The target is a DUF3081 domain-containing protein from Gammaproteobacteria, possibly a single domain of it: MALHKYLSIFNRVIEHGERRNDKYHSHGLTAWHDFEGYTCFIGYRELTMTIYFHNKYTYDTPDRQTLTEFETLIDQLTNDKAFHG

The starting binder is an antibody Fv, with each chain numbered sequentially: VH: QVQLVQSGAEVKKPGSSVKVSCKASGGSVSSPSSSWVRQAPGQGLEWMGGIGHMTGVKNYAQKFQGRVTITADESTSTAYMELSSLRSEDTAVYYCARVLHDPDDDDYRNPIREWIWGQGTTVTVSS VL: QSALTQPASVSASPGQSITISCTGTSSDIGRYDYVSWYQQHPGKAPKLLIFDVSKRPSGVSHRFSGSKSGNTASLTISGLQAEDEADYYCSSGDSNQNLVFGTGTKVTVL

The two are predicted to dock like this:
């Protein structure tokens, strides 16, 4: 898995998203992380993608449709020049 | 055994800047973040700021916002802290601290988060 | 950003136990389980004793234990030894993703 696109989107949500309850919100995504940056989180509806240090990750939902929508949104944002500025 | 080695002591005039380096060496080095902490003579520890290596996110203590810049060079395993517009009250020992990841830790969901510290860099600001 | 409050000094005889308090707010210690404790001998860099409230790094004596309740974290040193004479600092993260240190406690072994 090439995690660099998820981290790039994560950074944009952190940088430009609305902060509510220690989490950042933008474009239907939620982003947050621990204090040391060992663990980053990207939320989409009920799905949470957890990105660990050393290129490991998990998803917390078994719902295939939500995962497909999430991956579609990630692909769309990766190519969205307005989102990346 | 990983060690953090900081640049040497500096004597500076008020109004100038100082840039302190912190190089990680020895063993396999992997660090998700670095912090900079200073200690004035006879005083306690004061956090200045930090940088997350994976995320690139920087945080600065409000007291130093606008005067401190924290950077890292991944190719040399070196972190930097630059403090500008120096005043006499900036005389202190400046420490880097880095979280290291144990490469033998197979529980990536609950990593051991060990902060190690450099030896300190004395910066003296006097006219 | 205010420092976490620690007692200025604590003393006890060898073999006794001491507890050092570290009091913050509902925006730091009370909100996050991200308390660390550091030992600093004169002229030396701080050394990590406890992280994530109660976890010990490899090589740190089991005589050191950490806990928290509400807005107050505690470091307990059991079986006090002469080498434990040092300054001790707590730290926590806050709601702005900053770190904050305690005011420091000098431990004296009588």

The site centers on a target loop running from Asp34 through Phe35, Glu36 and Gly37 to Tyr38. Around it lie Tyr52, Phe53 and His54, a helical face bearing Leu7, Phe10, Asn11 and Ile14, and a polar patch at Arg19 and Asp22. The heavy chain covers the helix and the region from Glu36 to Lys56, while the light chain meets Phe35, Glu36 and the polar patch. All structures and binding effects described here come from computational prediction, not from experiment.

Each variant carries two swaps and is compared with the incumbent, the best design so far.

## Variant 1: Pro32 and Asp94

With arginine in place of heavy-chain Pro32 and proline in place of light-chain Asp94, computed binding goes down sharply. No reliable pose emerges. Pro32 rests against the target's Tyr38 and Phe53, where a long, charged side chain may fit poorly. Asp94 only grazes target Phe35, but proline there could distort its loop.

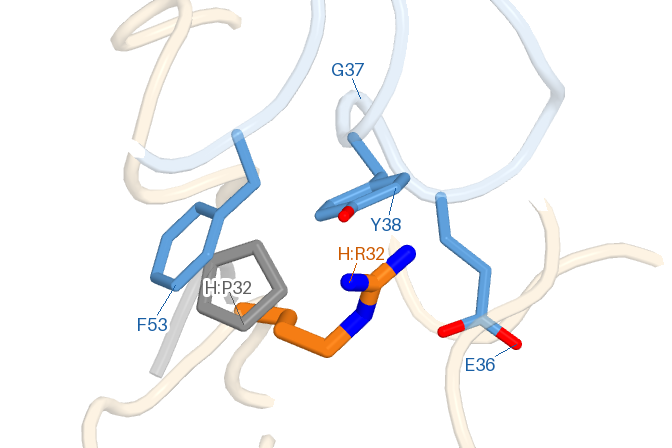
Arginine in place of heavy-chain Pro32 near target Tyr38 and Phe53, with the old side chain gray, the new one orange and target residues blue. Dashes in these pictures mark polar contacts in a single prediction; some don't hold up in repeat predictions, and the text doesn't count them.

## Variant 2: Pro32 and Tyr108

Lysine replaces heavy-chain Pro32 and histidine replaces heavy-chain Tyr108. Computed binding again goes far down, with no dependable pose. Position 32 once more brings a charge to two aromatic rings, while the removal of Tyr108 puts packing on the target's Tyr52 and Lys56 at risk.

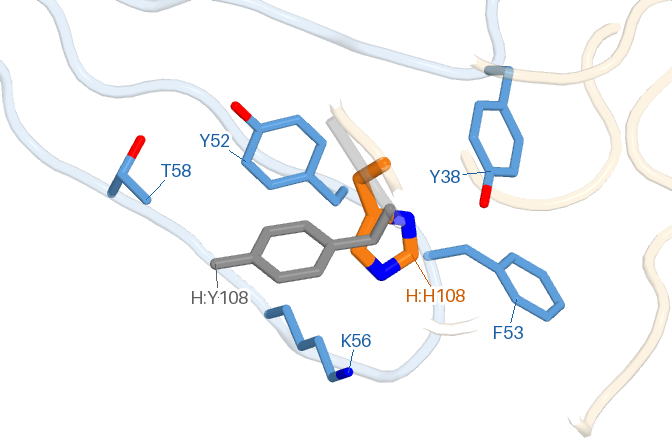
Histidine in place of heavy-chain Tyr108, beside target Tyr52 and Lys56.

## Variant 3: Tyr108 and Tyr32

Leucine in place of heavy-chain Tyr108, with histidine in place of light-chain Tyr32, sends computed binding down. The pose is uncertain. In the incumbent, Tyr32 packs against target Phe35 and hydrogen-bonds to target Asp22, and the shorter histidine may be unable to do both.

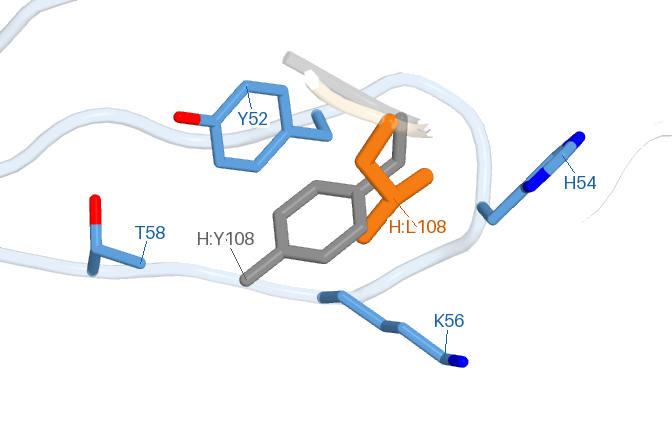
Leucine in place of heavy-chain Tyr108, near target Tyr52 and Lys56.

## Variant 4: Ser30 and Ser33

The heavy chain takes lysine in place of Ser30 and glycine in place of Ser33, and computed binding holds about level. Ser30 had touched target Phe53 and hydrogen-bonded to His54, and Ser33 had bonded to the target's Glu36 backbone. Neither replacement keeps a steady contact, so both serines appear dispensable. The incumbent stays.

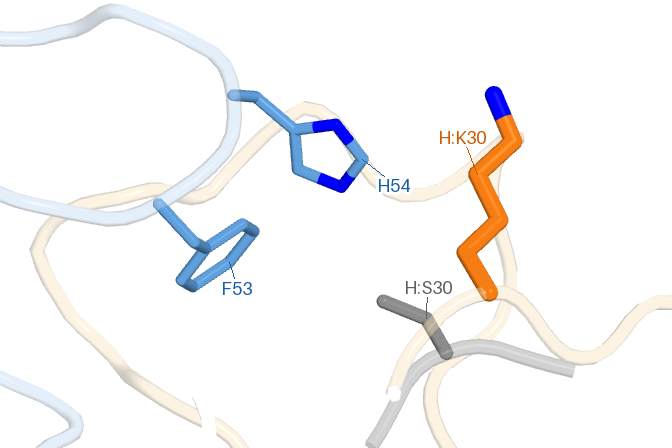
Lysine in place of heavy-chain Ser30, near target Phe53 and His54.

## Variant 5: Pro32 and Gly93

Aspartate goes in place of both heavy-chain Pro32 and light-chain Gly93. Computed binding goes down steeply, and the complex cannot be placed with confidence. Gly93 scarcely reaches target Phe35, though it may lack room for a side chain. Charges of both signs at position 32 now accompany large losses, suggesting that the target's Tyr38 and Phe53 prefer a compact, nonpolar neighbor.

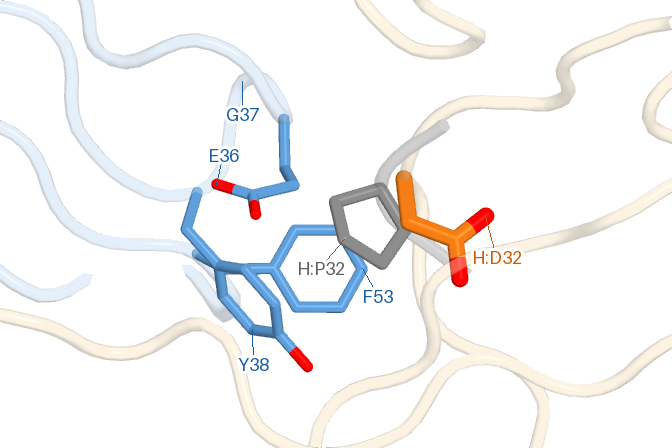
Aspartate in place of heavy-chain Pro32, laid onto the earlier design's pose near target Tyr38 and Phe53.

## Variant 6: Tyr34 and Ser95

In the light chain, isoleucine in place of Tyr34 and aspartate in place of Ser95 bring computed binding far down. No trustworthy pose remains. Tyr34 packs on the target's Phe35 and Glu36 and hydrogen-bonds to the latter, which isoleucine's side chain cannot do. Ser95 binds target Arg19 through its backbone, a contact that aspartate could in principle keep.

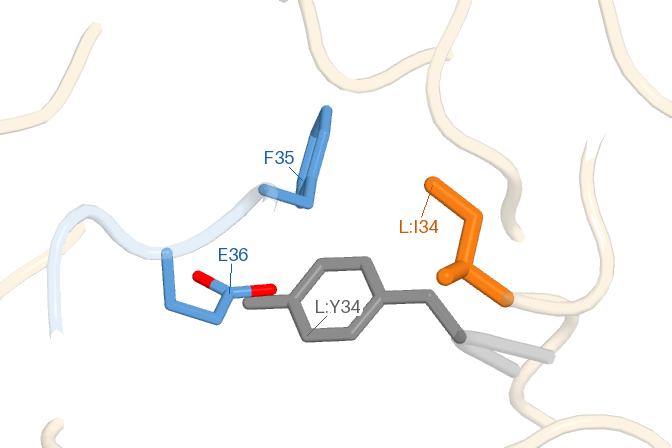
Isoleucine in place of light-chain Tyr34, beside target Phe35 and Glu36.

## Variant 7: Ser30 and Tyr108

With threonine in place of heavy-chain Ser30 and valine in place of heavy-chain Tyr108, computed binding is essentially unchanged. Threonine preserves serine's contacts with target Phe53 and His54. Valine still touches target Tyr52 but misses Lys56. A ring at 108 thus seems optional, which shifts suspicion in variants 2 and 3 toward the accompanying swaps. Neither swap is carried forward.

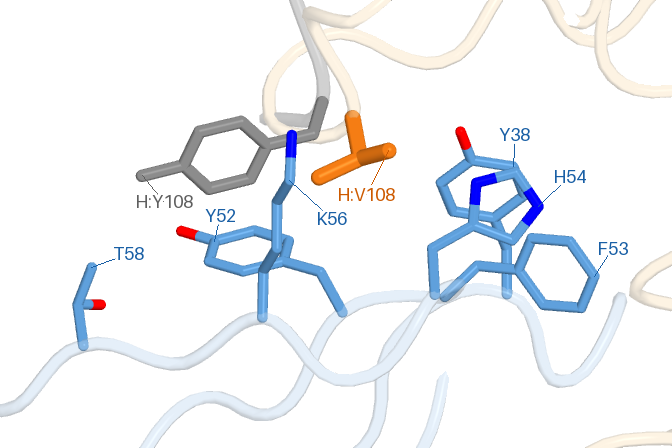
Valine in place of heavy-chain Tyr108, near target Tyr52 and Lys56.

## Variant 8: Tyr32 and Tyr34

Phenylalanine takes the place of both light-chain Tyr32 and Tyr34, and computed binding goes down heavily. The pose becomes unreliable, although only two hydroxyl groups are removed. These had hydrogen-bonded to the target's Asp22 and Glu36, so at least one of those bonds probably matters greatly.

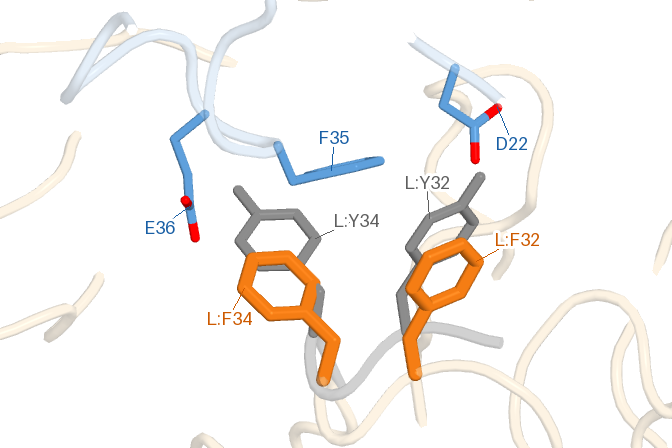
Phenylalanine in place of light-chain Tyr32 and Tyr34, with target Asp22, Phe35 and Glu36.

## Variant 9: Val57 and Val99

The heavy chain receives isoleucine in place of Val57 and leucine in place of Val99. Computed binding goes up. Val57 only brushed the target's Ile14 and His33, whereas isoleucine, one carbon larger, packs against Ile14. Leu99 keeps contact with target Glu36 but loses Tyr38 in this model. Better nonpolar packing at 57 is the likelier explanation, and both swaps enter the new incumbent.

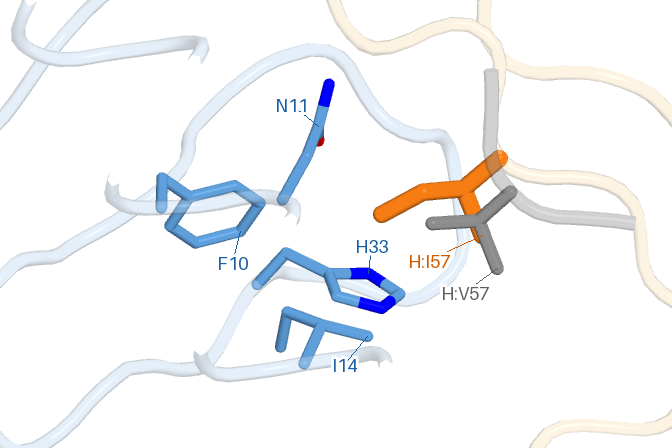
Isoleucine in place of heavy-chain Val57, near target Phe10, Ile14 and His33.

## Variant 10: Leu99 and Asp94

Valine returns in place of heavy-chain Leu99, alongside alanine in place of light-chain Asp94. Computed binding goes down. Position 99 still packs on target Glu36, and position 94 still only grazes Phe35. Hydrogen bonds elsewhere are both gained and lost, leaving no clear explanation.

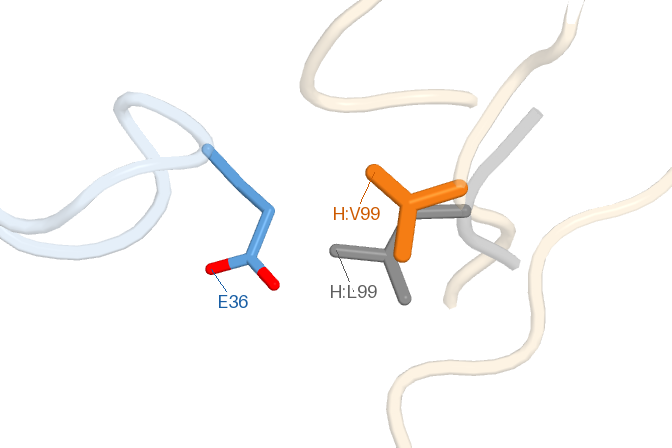
Valine in place of heavy-chain Leu99, beside target Glu36.

## Variant 11: Leu99 and Tyr32

Valine in place of heavy-chain Leu99 is now paired with asparagine in place of light-chain Tyr32. Computed binding goes far down, without a credible pose. Valine supported a defined interface in the starting design, so asparagine is the stronger suspect: it is probably too short to span the target's Phe35 and Asp22.

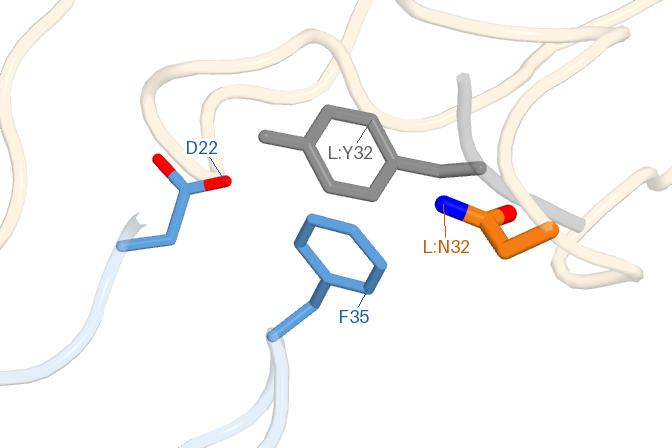
Asparagine in place of light-chain Tyr32, near target Asp22 and Phe35.

## Variant 12: Ile57 and Tyr32

Computed binding goes down with glutamine in place of heavy-chain Ile57 and lysine in place of light-chain Tyr32. Glutamine keeps contact with target Ile14 and adds a hydrogen bond to Asn11. Lysine might be expected to pair with target Asp22, yet it makes no lasting contact. Opposite charge alone seems no substitute for tyrosine's ring and hydroxyl.

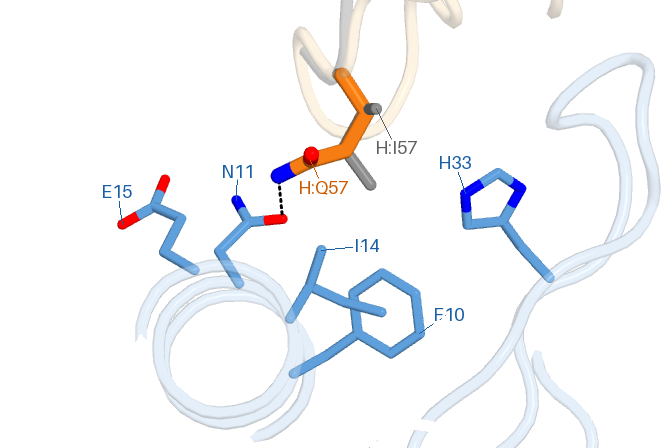
Glutamine in place of heavy-chain Ile57, near target Asn11 and Ile14.

## Variant 13: Met54 and Tyr34

Proline in place of heavy-chain Met54 and aspartate in place of light-chain Tyr34 drive computed binding sharply down. The pose is unresolved. Methionine nestles among the target's Leu7, Thr39, Cys40, Tyr52 and Phe53, a pocket that proline is unlikely to fill. Aspartate would face the like charge of target Glu36. Either swap could account for the loss.

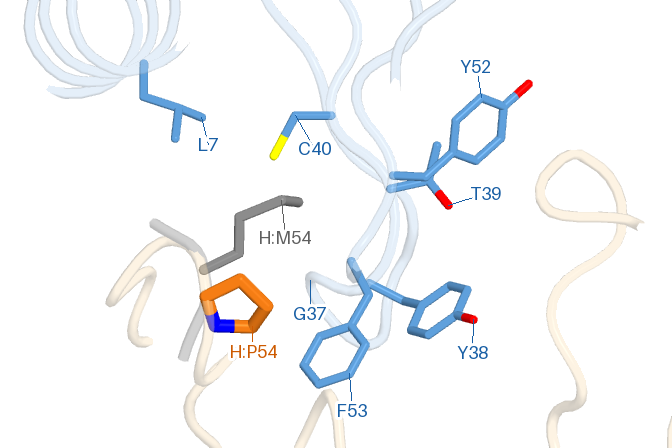
Proline in place of heavy-chain Met54, among target Leu7, Cys40, Tyr52 and Phe53.

## Variant 14: Gly52 and Arg109

With glutamine in place of heavy-chain Gly52 and proline in place of heavy-chain Arg109, computed binding goes up by a large margin. Glycine made no steady contact. Glutamine hydrogen-bonds to the target's His33 and the backbone of Asp34 and Phe35, and packs on Gly37. Proline touches target Tyr52, as arginine did. The new bonds to the central loop plausibly explain the gain, and the incumbent now carries both swaps.

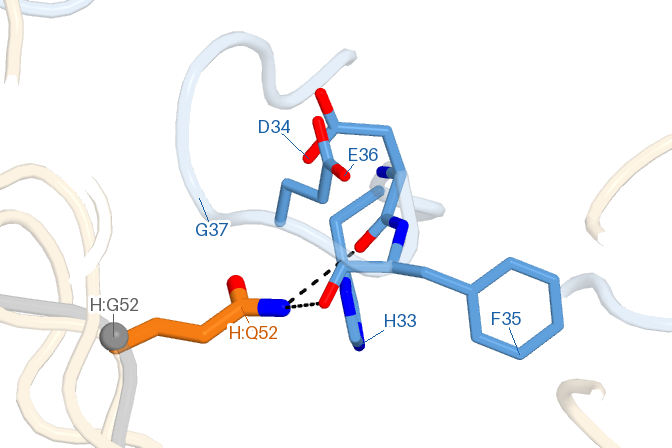
Glutamine in place of heavy-chain Gly52, along target His33 to Gly37.

## Variant 15: Leu99 and His101

Valine goes in place of both Leu99 and His101 in the heavy chain. Computed binding stays about the same, so the incumbent is retained. Val99 touches target Glu36 but not Tyr38, which leucine reaches in this incumbent. Val101 packs on Tyr38 as histidine did. Both positions appear to accept a small nonpolar side chain.

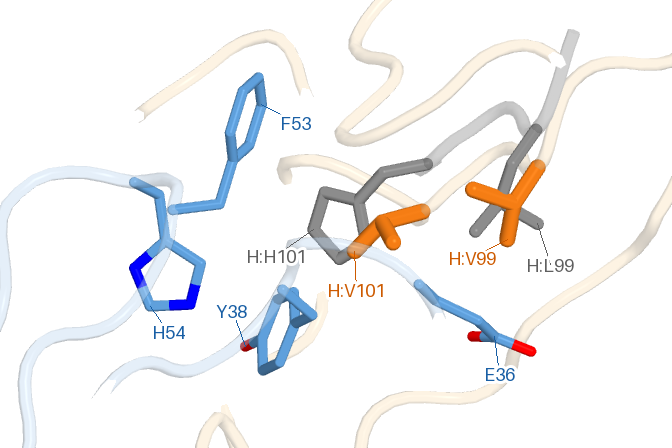
Valine in place of heavy-chain His101 and Leu99, near target Glu36 and Tyr38.

## Variant 16: Gln52 and Pro103

Isoleucine replaces heavy-chain Gln52 and aspartate replaces heavy-chain Pro103, and computed binding goes down. Isoleucine still packs on target Gly37 but loses the hydrogen bonds to His33, Asp34 and Phe35. Aspartate gains a bond to target His54, where proline had no steady contact. The net loss suggests that position 52 needs to bond with the loop as well as touch it.

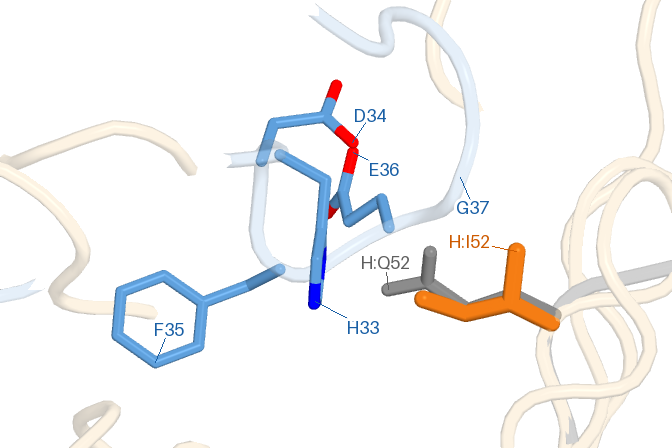
Isoleucine in place of heavy-chain Gln52, along target His33 to Gly37.

## Variant 17: Pro109 and Asn98

Glutamate in place of heavy-chain Pro109, with threonine in place of light-chain Asn98, moves computed binding up. Glutamate only skims target Tyr52, which proline packed against, and position 98 remains at the fringe of Phe35. Heavy-chain His101 regains packing on target His54, while Gln52 loses its bond to His33. These contacts do not account for the gain. Both swaps join the incumbent.

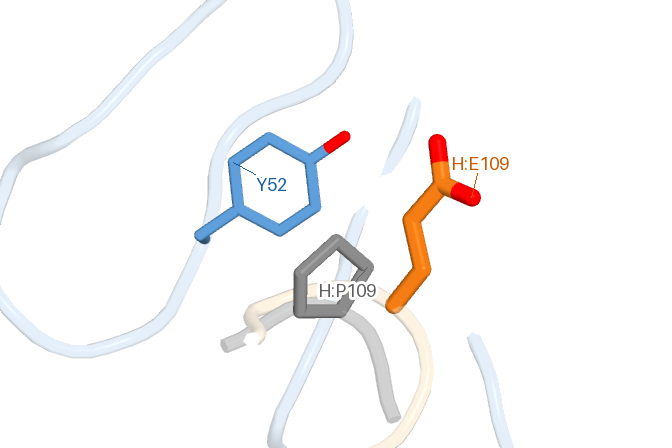
Glutamate in place of heavy-chain Pro109, near target Tyr52.

## Variant 18: Gln52 and Tyr32

With arginine in place of heavy-chain Gln52 and tryptophan in place of light-chain Tyr32, computed binding goes down. Arginine keeps the bonds to the target's Asp34 and Phe35 backbone and adds one to His33. Tryptophan packs on target Asp22 and Phe35 but lacks the hydrogen bond to Asp22. Heavy-chain Met54 also loses contact with target Leu7 and Cys40. The missing bond, or crowding by the larger side chains, may be responsible.

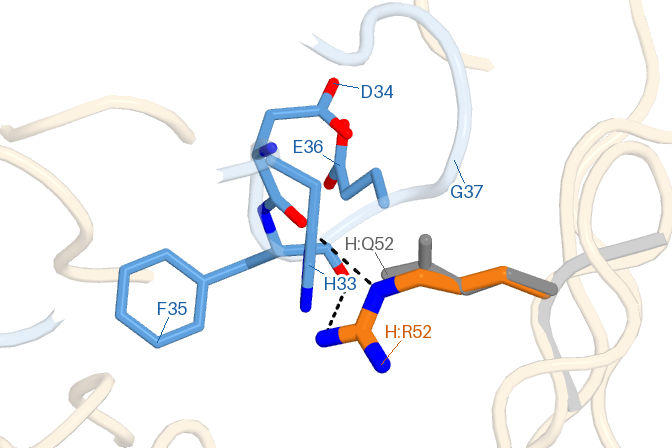
Arginine in place of heavy-chain Gln52, along target His33 to Gly37.

## The resulting design

The best design overall is variant 17: VH: QVQLVQSGAEVKKPGSSVKVSCKASGGSVSSPSSSWVRQAPGQGLEWMGGIQHMTGIKNYAQKFQGRVTITADESTSTAYMELSSLRSEDTAVYYCARLLHDPDDDDYENPIREWIWGQGTTVTVSS VL: QSALTQPASVSASPGQSITISCTGTSSDIGRYDYVSWYQQHPGKAPKLLIFDVSKRPSGVSHRFSGSKSGNTASLTISGLQAEDEADYYCSSGDSNQTLVFGTGTKVTVL

It differs from the start by heavy-chain Gln52, Ile57, Leu99 and Glu109 and light-chain Thr98. Its predicted binding is far better, and its interface is modelled with confidence.

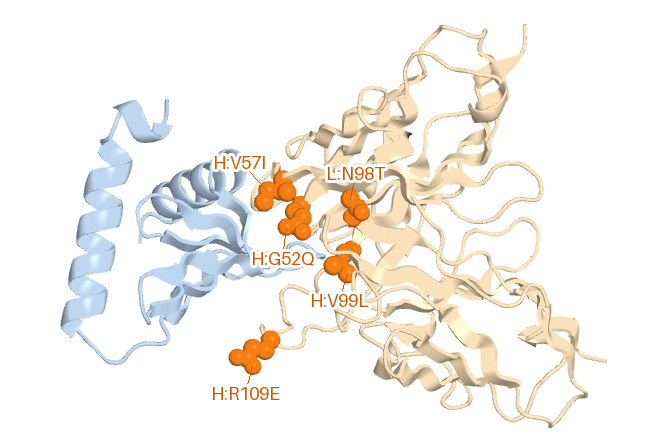
The whole final complex, with the target pale blue, the binder pale orange and side chains that differ from the start as orange spheres.

Because the swaps come in pairs, preferences at single positions are inferences. The predictions favor holding the target's central loop from both chains. Heavy-chain position 52 suits glutamine, which hydrogen-bonds to the backbone of target Asp34 and Phe35. Light-chain positions 32 and 34 suit tyrosines, whose rings meet target Phe35 while their hydroxyls reach Asp22 and Glu36. Salt bridges from light-chain Arg31 to Asp22 and heavy-chain Arg113 to Glu36 persist but go untested.

Nearby, the predictions favor nonpolar packing by the heavy chain: compact Pro32 against the target's Tyr38 and Phe53, flexible Met54 in the pocket by Leu7 and Cys40, and Ile57 against Phe10, Ile14 and His33. Heavy-chain positions 30, 33, 101 and 108 appear more forgiving. The changes to avoid are a charge at heavy-chain 32, proline at heavy-chain 54, a side chain unable to hydrogen-bond at heavy-chain 52, and replacement of either light-chain tyrosine at 32 or 34, even by another aromatic residue.